The target is a PadR family transcriptional regulator from Solirubrobacter.

Target sequence: MRLSLQTLKLLNAFLEAPSEPRYGLELMGHTGLKSGTIYPALHRLESEGWLRSWSEELDASEAGRPPRRLYELTPNGTAAALAAVEPFRAPPPVVLKPRPA

Starting antibody Fv, with each chain numbered sequentially: VH: QVQLVQSGAEVKKPGASVKVSCKASGYTFTSYDIHWVRQAPGQGLEWMGTIQGDDGITNYAQKFQGRVSMTRDTSTSTVYMELSSLRYEDTAVYYCARESLAKPPGGKKKRPVGFAYWGQGTLVTVSS VL: QSVLTQPASVSGSPGQSITISCTGTSSAFGSNNPLSWYQQHPGKAPKLMIYEVSNRPSGVSSRFSGSKSGNTASLTISGLQAEDEADYYCFSYLSPSIQVFGGGTKLTVL

Backbone model:
């Protein structure tokens, strides 16, 4: 699977806390990626078996918000993500800009 | 208590379509994904596909791609599975099943672990 | 042939232990892929017996245990009883569009 810089940024975000499920809005804030980039990347990674997703188990009235779709690296995805990021050692994700405008 | 109640048995001719319903109760419908699994007489279980509870996104086994359609109605907490271009080989019991979540060892959040809740099954017979 | 291979049948006597195997390719069992086991009596929906290789849901007898070694998962039933006579299926998730049951194993209690 060929990986873009944007996908590598996303993989690094998952690898920072590999046992913690993540959701789209949080990942956008963390990586600086927009929804038009991040959701296609999440869905592609899931279709390749690198991620699995499910809806959060939540009492919406008690929590004061709707449930989120959660994503997590699968065991195979963790191994694949580690292999993919090792040659590049991506920079800290706090200030990642889209490549060309 | 979680329940999945399916529509009744159906007899169809080859080439027709069938639409099986699965009404869910006892849980927040949009918080769990529903799977469809079929079993031909005397045969094993065959996974057909999934519909996501929160946004209705579907994933189908390749064997059924192009013939199966899964939909849901959140106002009635009901999932539908429609299988078109029926063949004699589609004679089977069709089950809906809900994903179950559990915490992994050392983890803080629940994850899907399998299907603890199943509908009673719907027999679809394809016969001339 | 199924991605997950099970023996077609196994048998045992009351009180004995038996083991049902489920063998996959390395991609099907890529070390930590989720695996579950289901019991099905005739005319009934399947019942989840084991999830994530070795965990029992609430209400499942401790006579049922699961393990995995390499590309083979095992369901072990100790203290075999007549009610254990049923079909048993392993199940694994590979991707959203590739989720598979094994071919099933008929357990006969003699």
């Amino acid at each position: 699977m060929r990986l873009s810089l944007q996908t590598l940024k996303l993989l690094n975000a998952f690898l920072e806390a590999p046992s913690e499920p993540r959701y789209g809005l949080e990942l956008m804030g963390h990586t600086g990626l927009k929804s038009g980039t991040i959701y296609p990347a999440l869905h592609r990674l899931e279709s390749e078996g690198w991620l699995r997703s499910w809806s959060e188990e939540l009492d919406a009235s008690e929590a004061g918000r709707p449930p989120r779709r959660l994503y997590e690296l699968t065991p195979n995805g963790t191994a694949a993500a580690l292999a993919a990021v090792e040659p590049f050692r991506a920079p800290p994700p706090v200030v990642l800009k889209p490549r060309p405008a | 208590q979680v329940q999945l109640v399916q529509s009744g048995a159906e007899v169809k001719k080859p080439g027709a379509s069938v639409k099986v319903s699965c009404k869910a109760s006892g849980y927040t419908f949009t918080s769990y994904d529903i799977h469809w699994v079929r079993q031909a007489p005397g045969q094993g279980l065959e996974w057909m596909g999934t519909i996501q509870g929160d946004d209705g996104i579907t994933n189908y086994a390749q064997k059924f791609q192009g013939r199966v359609s899964m939909t849901r109605d959140t106002s009635t907490s009901t999932v539908y599975m429609e299988l078109s271009s029926l063949r004699y080989e589609d004679t089977a019991v069709y089950y809906c099943a809900r994903e179950s979540l559990a915490k992994p060892p050392g983890g803080k959040k629940k994850r899907p672990v399998g299907f603890a809740y199943w509908g009673q099954g719907t027999l679809v017979t394809v016969s001339s | 042939q199924s991605v997950l291979t099970q023996p077609a049948s196994v048998s045992g006597s009351p009180g004995q232990s038996i083991t049902i195997s489920c063998t996959g390719t390395s991609s099907a069992f890529g070390s930590n892929n989720p695996l579950s086991w289901y019991q099905q009596h005739p005319g009934k929906a399947p019942k989840l017996m084991i999830y994530e290789v070795s965990n029992r849901p609430s209400g499942v007898s401790s006579r049922f245990s699961g393990s995995k070694s390499g590309n083979t998962a095992s369901l072990t039933i100790s203290g075999l009883q007549a009610e254990d006579e049923a079909d048993y299926y392993c199940f694994s998730y590979l991707s959203p569009s590739i989720q598979v049951f094994g071919g099933g194993t008929k357990l006969t209690v003699l």

All structures here, and all verdicts on whether a mutation helps or harms binding, are computed rather than measured.

## Trial 1: heavy R111S, light P34D

With heavy R111S and light P34D, engagement with the target likely fades sharply relative to the starting design, our template. In CDR-H3, heavy R111 lies against target W54 and forms a salt bridge with E72, while light P34 only grazes target R52. Serine lacks arginine's reach and charge, but the variant cannot be placed reliably, so the cause is uncertain.

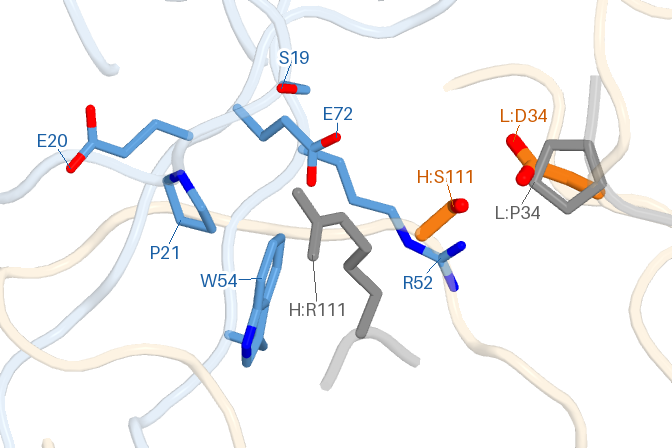
Heavy R111S and light P34D on the template's pose near target R52, W54 and E72, with old side chains gray, new ones orange and target residues blue. Only one of the repeated predictions is pictured each time, with dashes for its possible hydrogen bonds; the description keeps to bonds found in a majority of the models.

## Trial 2: heavy R111K, light P34G

In the variant with heavy R111K and light P34G, the binder's predicted hold is much weaker. Lysine keeps the positive charge, yet no dependable complex emerges. Arginine's flat guanidinium group may suit target W54 and E72 better, or glycine may loosen the light-chain loop.

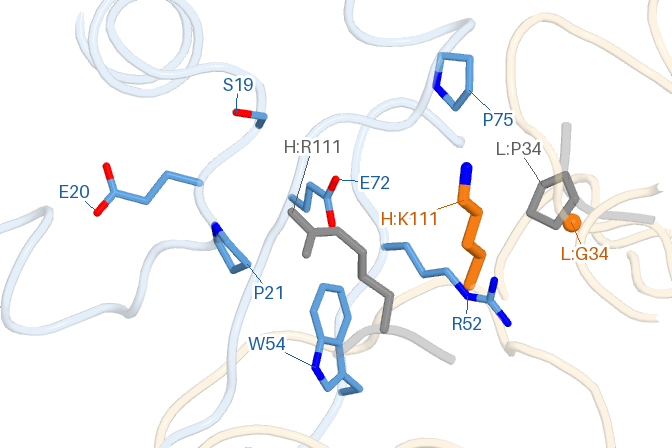
Heavy R111K and light P34G on the template's pose, beside target R52, W54 and E72.

## Trial 3: heavy R111I, light Y93Q

If heavy R111I and light Y93Q are introduced, the target is expected to find the binder a far looser partner. Isoleucine loses the salt bridge to target E72 and only brushes R52 and W54. Light Y93 rests against target R52, whereas glutamine finds no lasting contact. Either loss could matter.

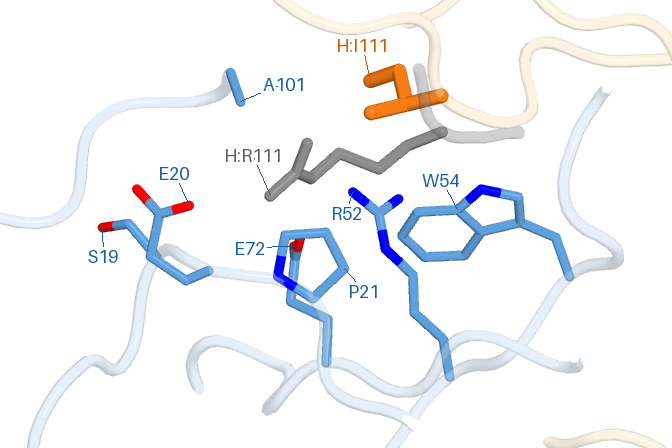
Heavy R111I near target P21, R52, W54 and E72.

## Trial 4: heavy Q52S, light G30F

For heavy Q52S with light G30F, the model expects binding to fall steeply. Heavy Q52, in CDR-H2, lies against target R69 and hydrogen-bonds to it, which serine may be too short to do. Phenylalanine adds bulk where light G30 skims target N76. The new contacts remain unresolved.

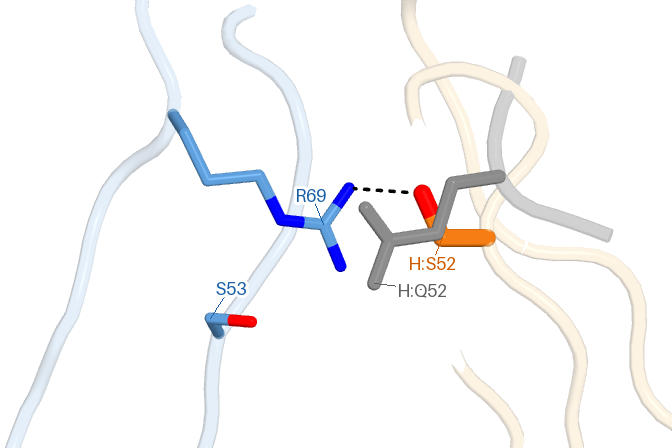
Heavy Q52S beside target S53 and R69.

## Trial 5: heavy D33N, L101P; light N33K, P34N

Engagement likely drops sharply with heavy D33N and L101P plus light N33K and P34N. These remove the charge that pairs heavy D33 with target R69, the leucine that covers target W54 and E57, and the light N33 amide that hydrogen-bonds to target N76. Without a trustworthy structure, no single loss stands out.

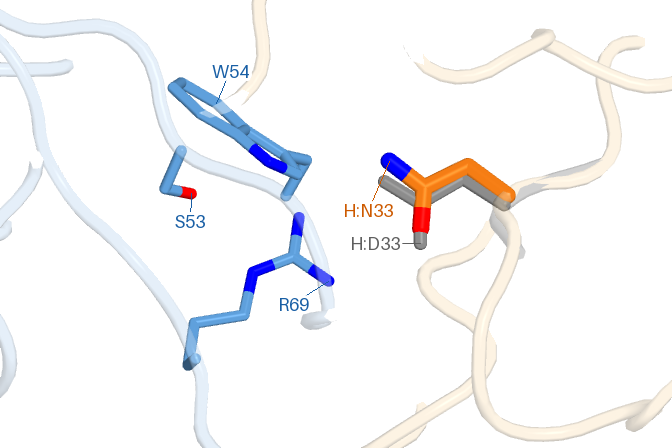
Heavy D33N on the template's pose, near target S53, W54 and R69.

## Trial 6: heavy Q52E, V113T

In the heavy Q52E and V113T variant, the modelled hold is much weaker. Glutamate looks like a natural partner for target R69, but heavy D33 and D54 already pair with it, so another acid may crowd like charges. Heavy V113 has no regular target contact, though it could support CDR-H3. The variant's placement is too uncertain to test either idea.

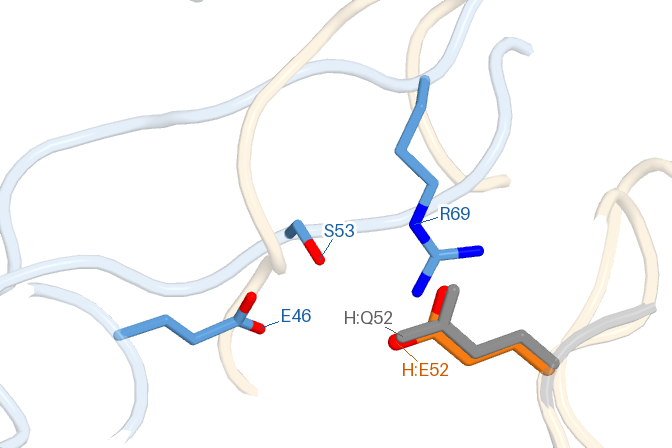
Heavy Q52E on the template's pose, with target E46, S53 and R69.

## Trial 7: heavy K110R, R111N

Building in heavy K110R and R111N is predicted to make a far looser partner. Heavy K110 forms a salt bridge with target E57 and a backbone hydrogen bond to W54. Arginine could in principle keep both, but asparagine at heavy 111 cannot form a salt bridge with target E72. No convincing bound arrangement appears.

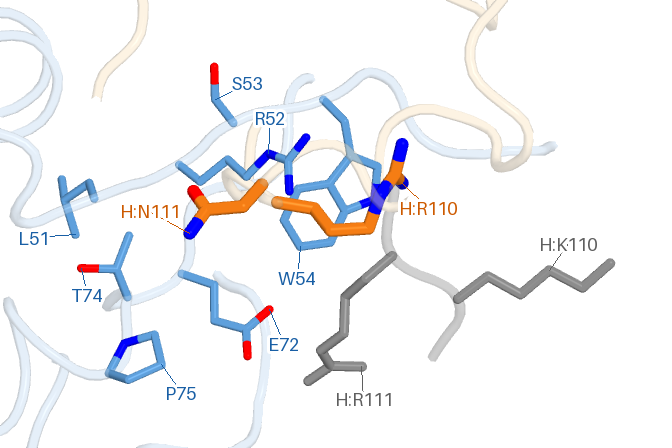
Heavy K110R and R111N on the template's pose, near target R52, W54 and E72.

## Trial 8: heavy S31N, K110L; light G30D, S95G

For heavy S31N and K110L with light G30D and S95G, computed binding falls a long way. Heavy N31 gains contact with target E57 and a hydrogen bond to the L58 backbone. Heavy L110 touches target E57 but loses the salt bridge and the bond to W54, which plausibly outweighs those gains. Heavy L101 also leaves target E57, and light G95 gives up serine's faint contacts.

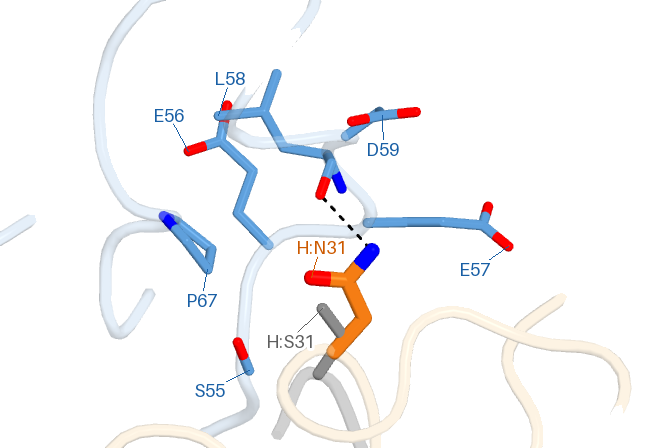
Heavy S31N beside target S55, E57, L58 and P67.

## Trial 9: heavy S31T, D33G, R111Y; light G30Q

With heavy S31T, D33G and R111Y plus light G30Q, engagement likely weakens greatly. Tyrosine might stack on target W54, but the charges that pair with target R69 and E72 are gone. That explanation rests on chemistry alone, since the complex is poorly defined.

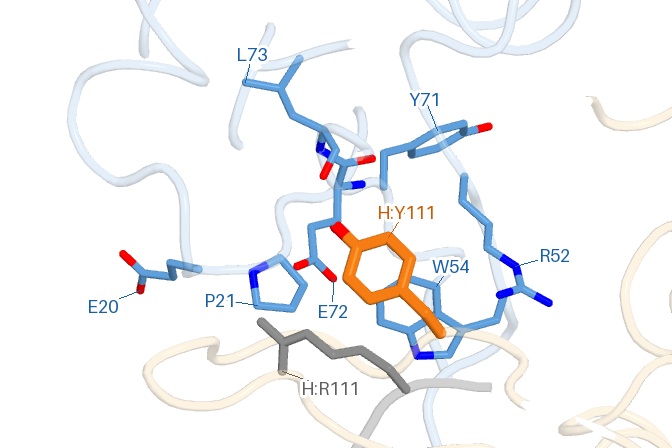
Heavy R111Y on the template's pose, among target P21, R52, W54 and E72.

## Trial 10: heavy Q52R, D55L

In the heavy Q52R and D55L variant, the predicted grip is much weaker. A neutral hydrogen-bond partner of target R69 becomes a positive one that may repel it, while heavy D55 has no stable contact to lose. Where this variant would sit is unclear.

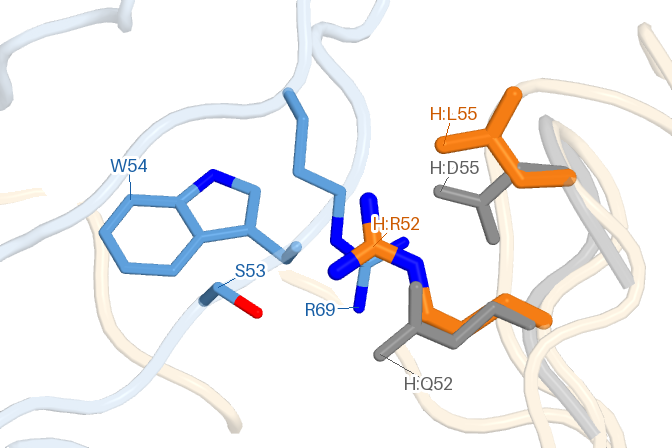
Heavy Q52R and D55L on the template's pose, near target S53, W54 and R69.

## Trial 11: heavy S31A, P112V

If heavy S31A and P112V go in, the target is expected to find the binder a looser partner. Alanine skims much the same patch as serine, and valine lies against target R52 and W54 as proline does. The contacts don't explain the decline, though lost rigidity in CDR-H3 might.

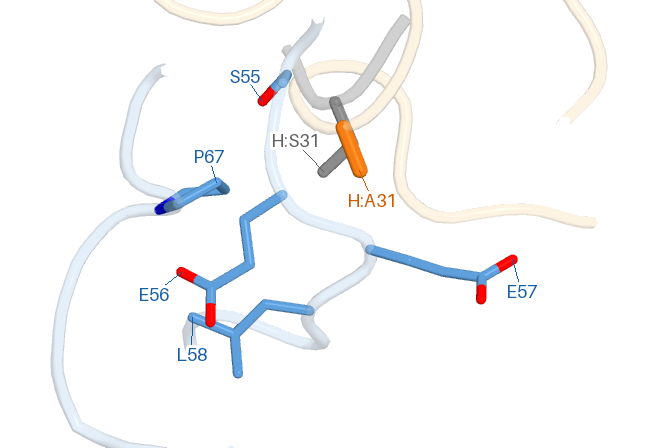
Heavy S31A near target S55, E56, E57, L58 and P67.

## Trial 12: heavy S31D, D55S, I57K; light P96N

For heavy S31D, D55S and I57K with light P96N, the model expects binding to rise. Heavy K57 forms a salt bridge with target E46, where isoleucine has no lasting contact. Light N96 hydrogen-bonds to the backbone of that same glutamate, something proline cannot do. Heavy D31 stays peripheral, and heavy S55 has no steady partner.

The binder also shifts. Heavy K109 gains bonds to target E26 and the P21 backbone, while the losses include heavy D33's salt bridge with target R69. Engaging target E46 plausibly helps, though no mutation is tested alone. This variant becomes the template.

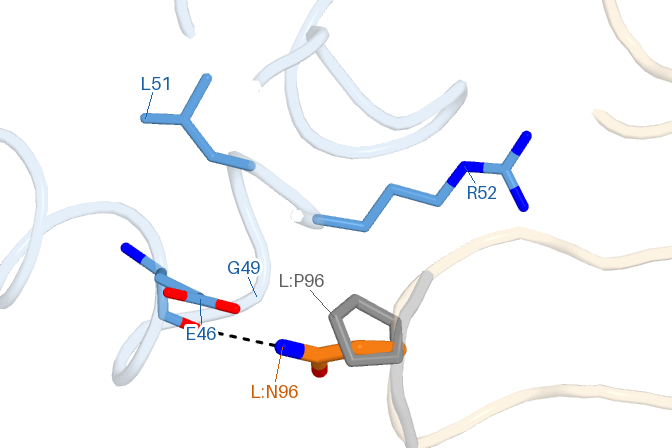
Light P96N near target E46, G49, L51 and R52, with the old binder laid onto the new pose.

## Trial 13: heavy Y32F, L101F; light P34D, L94H

With heavy Y32F and L101F plus light P34D and L94H, engagement likely falls far below the new template's. Heavy Y32 hydrogen-bonds to target E57, and phenylalanine lacks its hydroxyl. A ring at heavy 101 may crowd target W54. Light L94 bonds to target T74 and N76 through its backbone, but the prediction is too uncertain to show what survives.

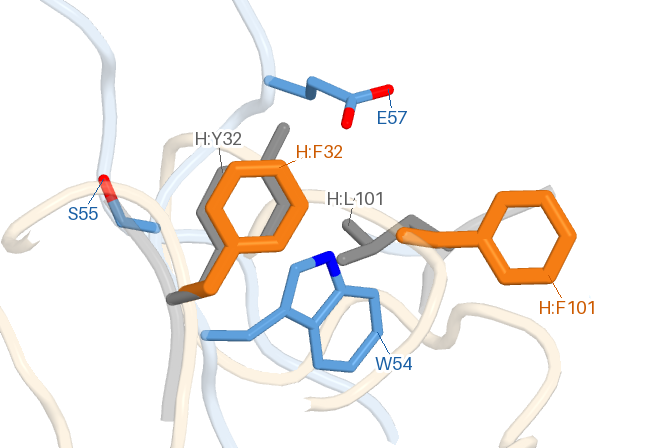
Heavy Y32F and L101F on the template's pose, beside target W54, S55 and E57.

## Trial 14: light Y93I, L94H

In the light Y93I and L94H variant, the binder's predicted hold is stronger. In the template, light Y93 hydrogen-bonds to target R52 and E72 and nestles against R52, T74 and P75. Isoleucine keeps none of this, and light H94 merely grazes target T74.

The benefit may come from another shift in pose. Heavy D33 regains its salt bridge with target R69, heavy Q52 settles back against that arginine, and heavy K57 meets target H43. In exchange, heavy K109 loses its recent bonds and heavy P112 leaves target R52. Both mutations join the template.

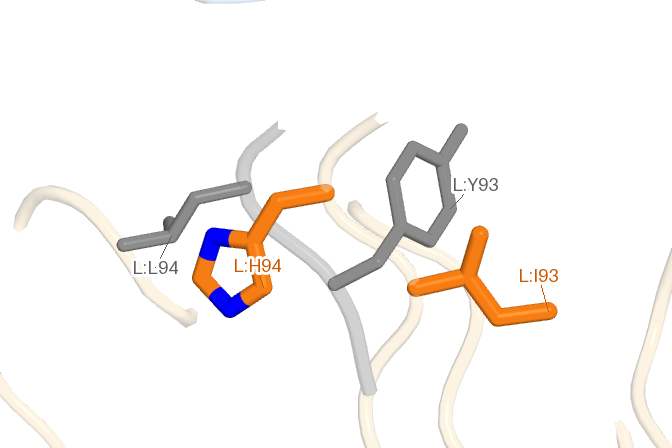
Light Y93I and L94H, with the old binder laid onto the new pose and no target residue close enough to draw.

## Trial 15: heavy D33Q, K110V; light S31M, P34E

Adding heavy D33Q and K110V with light S31M and P34E is predicted to give a far looser partner. The heavy mutations remove charges that pair with target R69 and E57. The light ones enlarge residues already resting on target P75 and R52, respectively. No reliable structure separates these effects, and the template stays.

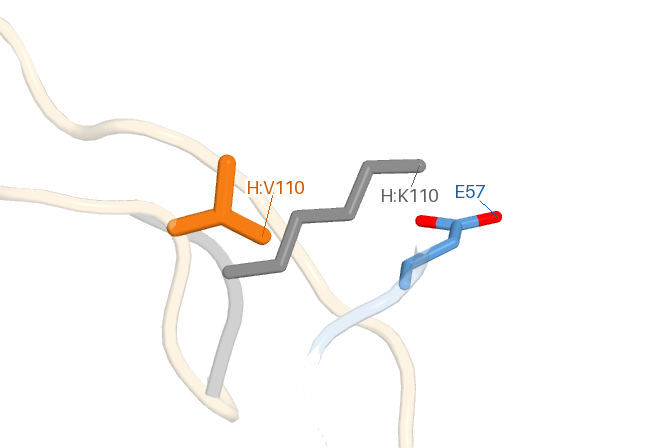
Heavy K110V beside target E57.

## What the predictions favor

The best design comes from trial 14 and carries heavy S31D, D55S and I57K with light Y93I, L94H and P96N. It is predicted to bind better than the start, with a confidently modelled interface.

Final sequence: VH: QVQLVQSGAEVKKPGASVKVSCKASGYTFTDYDIHWVRQAPGQGLEWMGTIQGDSGKTNYAQKFQGRVSMTRDTSTSTVYMELSSLRYEDTAVYYCARESLAKPPGGKKKRPVGFAYWGQGTLVTVSS VL: QSVLTQPASVSGSPGQSITISCTGTSSAFGSNNPLSWYQQHPGKAPKLMIYEVSNRPSGVSSRFSGSKSGNTASLTISGLQAEDEADYYCFSIHSNSIQVFGGGTKLTVL

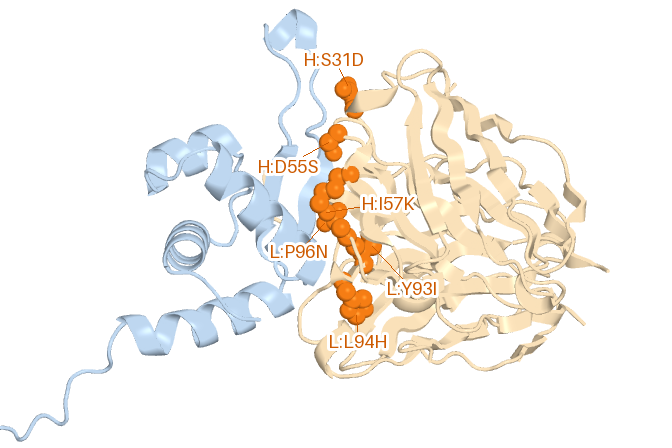
The whole final complex, with the target pale blue, the binder pale orange and side chains that differ from the start as orange spheres.

The predictions favor matched charges around a nonpolar contact with target W54. Heavy L101, R111 and P112 cover that ring, while heavy K110 and R111 pair with target E57 and E72, and heavy Y32 adds a hydrogen bond to target E57. Target R69 suits acidic heavy D33 and D54 alongside neutral Q52. Around target E46, the favored combination is a long positive side chain at heavy 57 and a hydrogen-bond donor at light 96. Light 93 need not be aromatic, at least alongside light H94.

The predictions disfavor replacing heavy D33, Q52, K110 or R111, or the prolines at heavy 112 and light 34, even conservatively. Each was changed only alongside other mutations, so its individual importance is an inference. The safer course appears to be to keep these charges and loop shapes, and to add complementary polar contacts around them.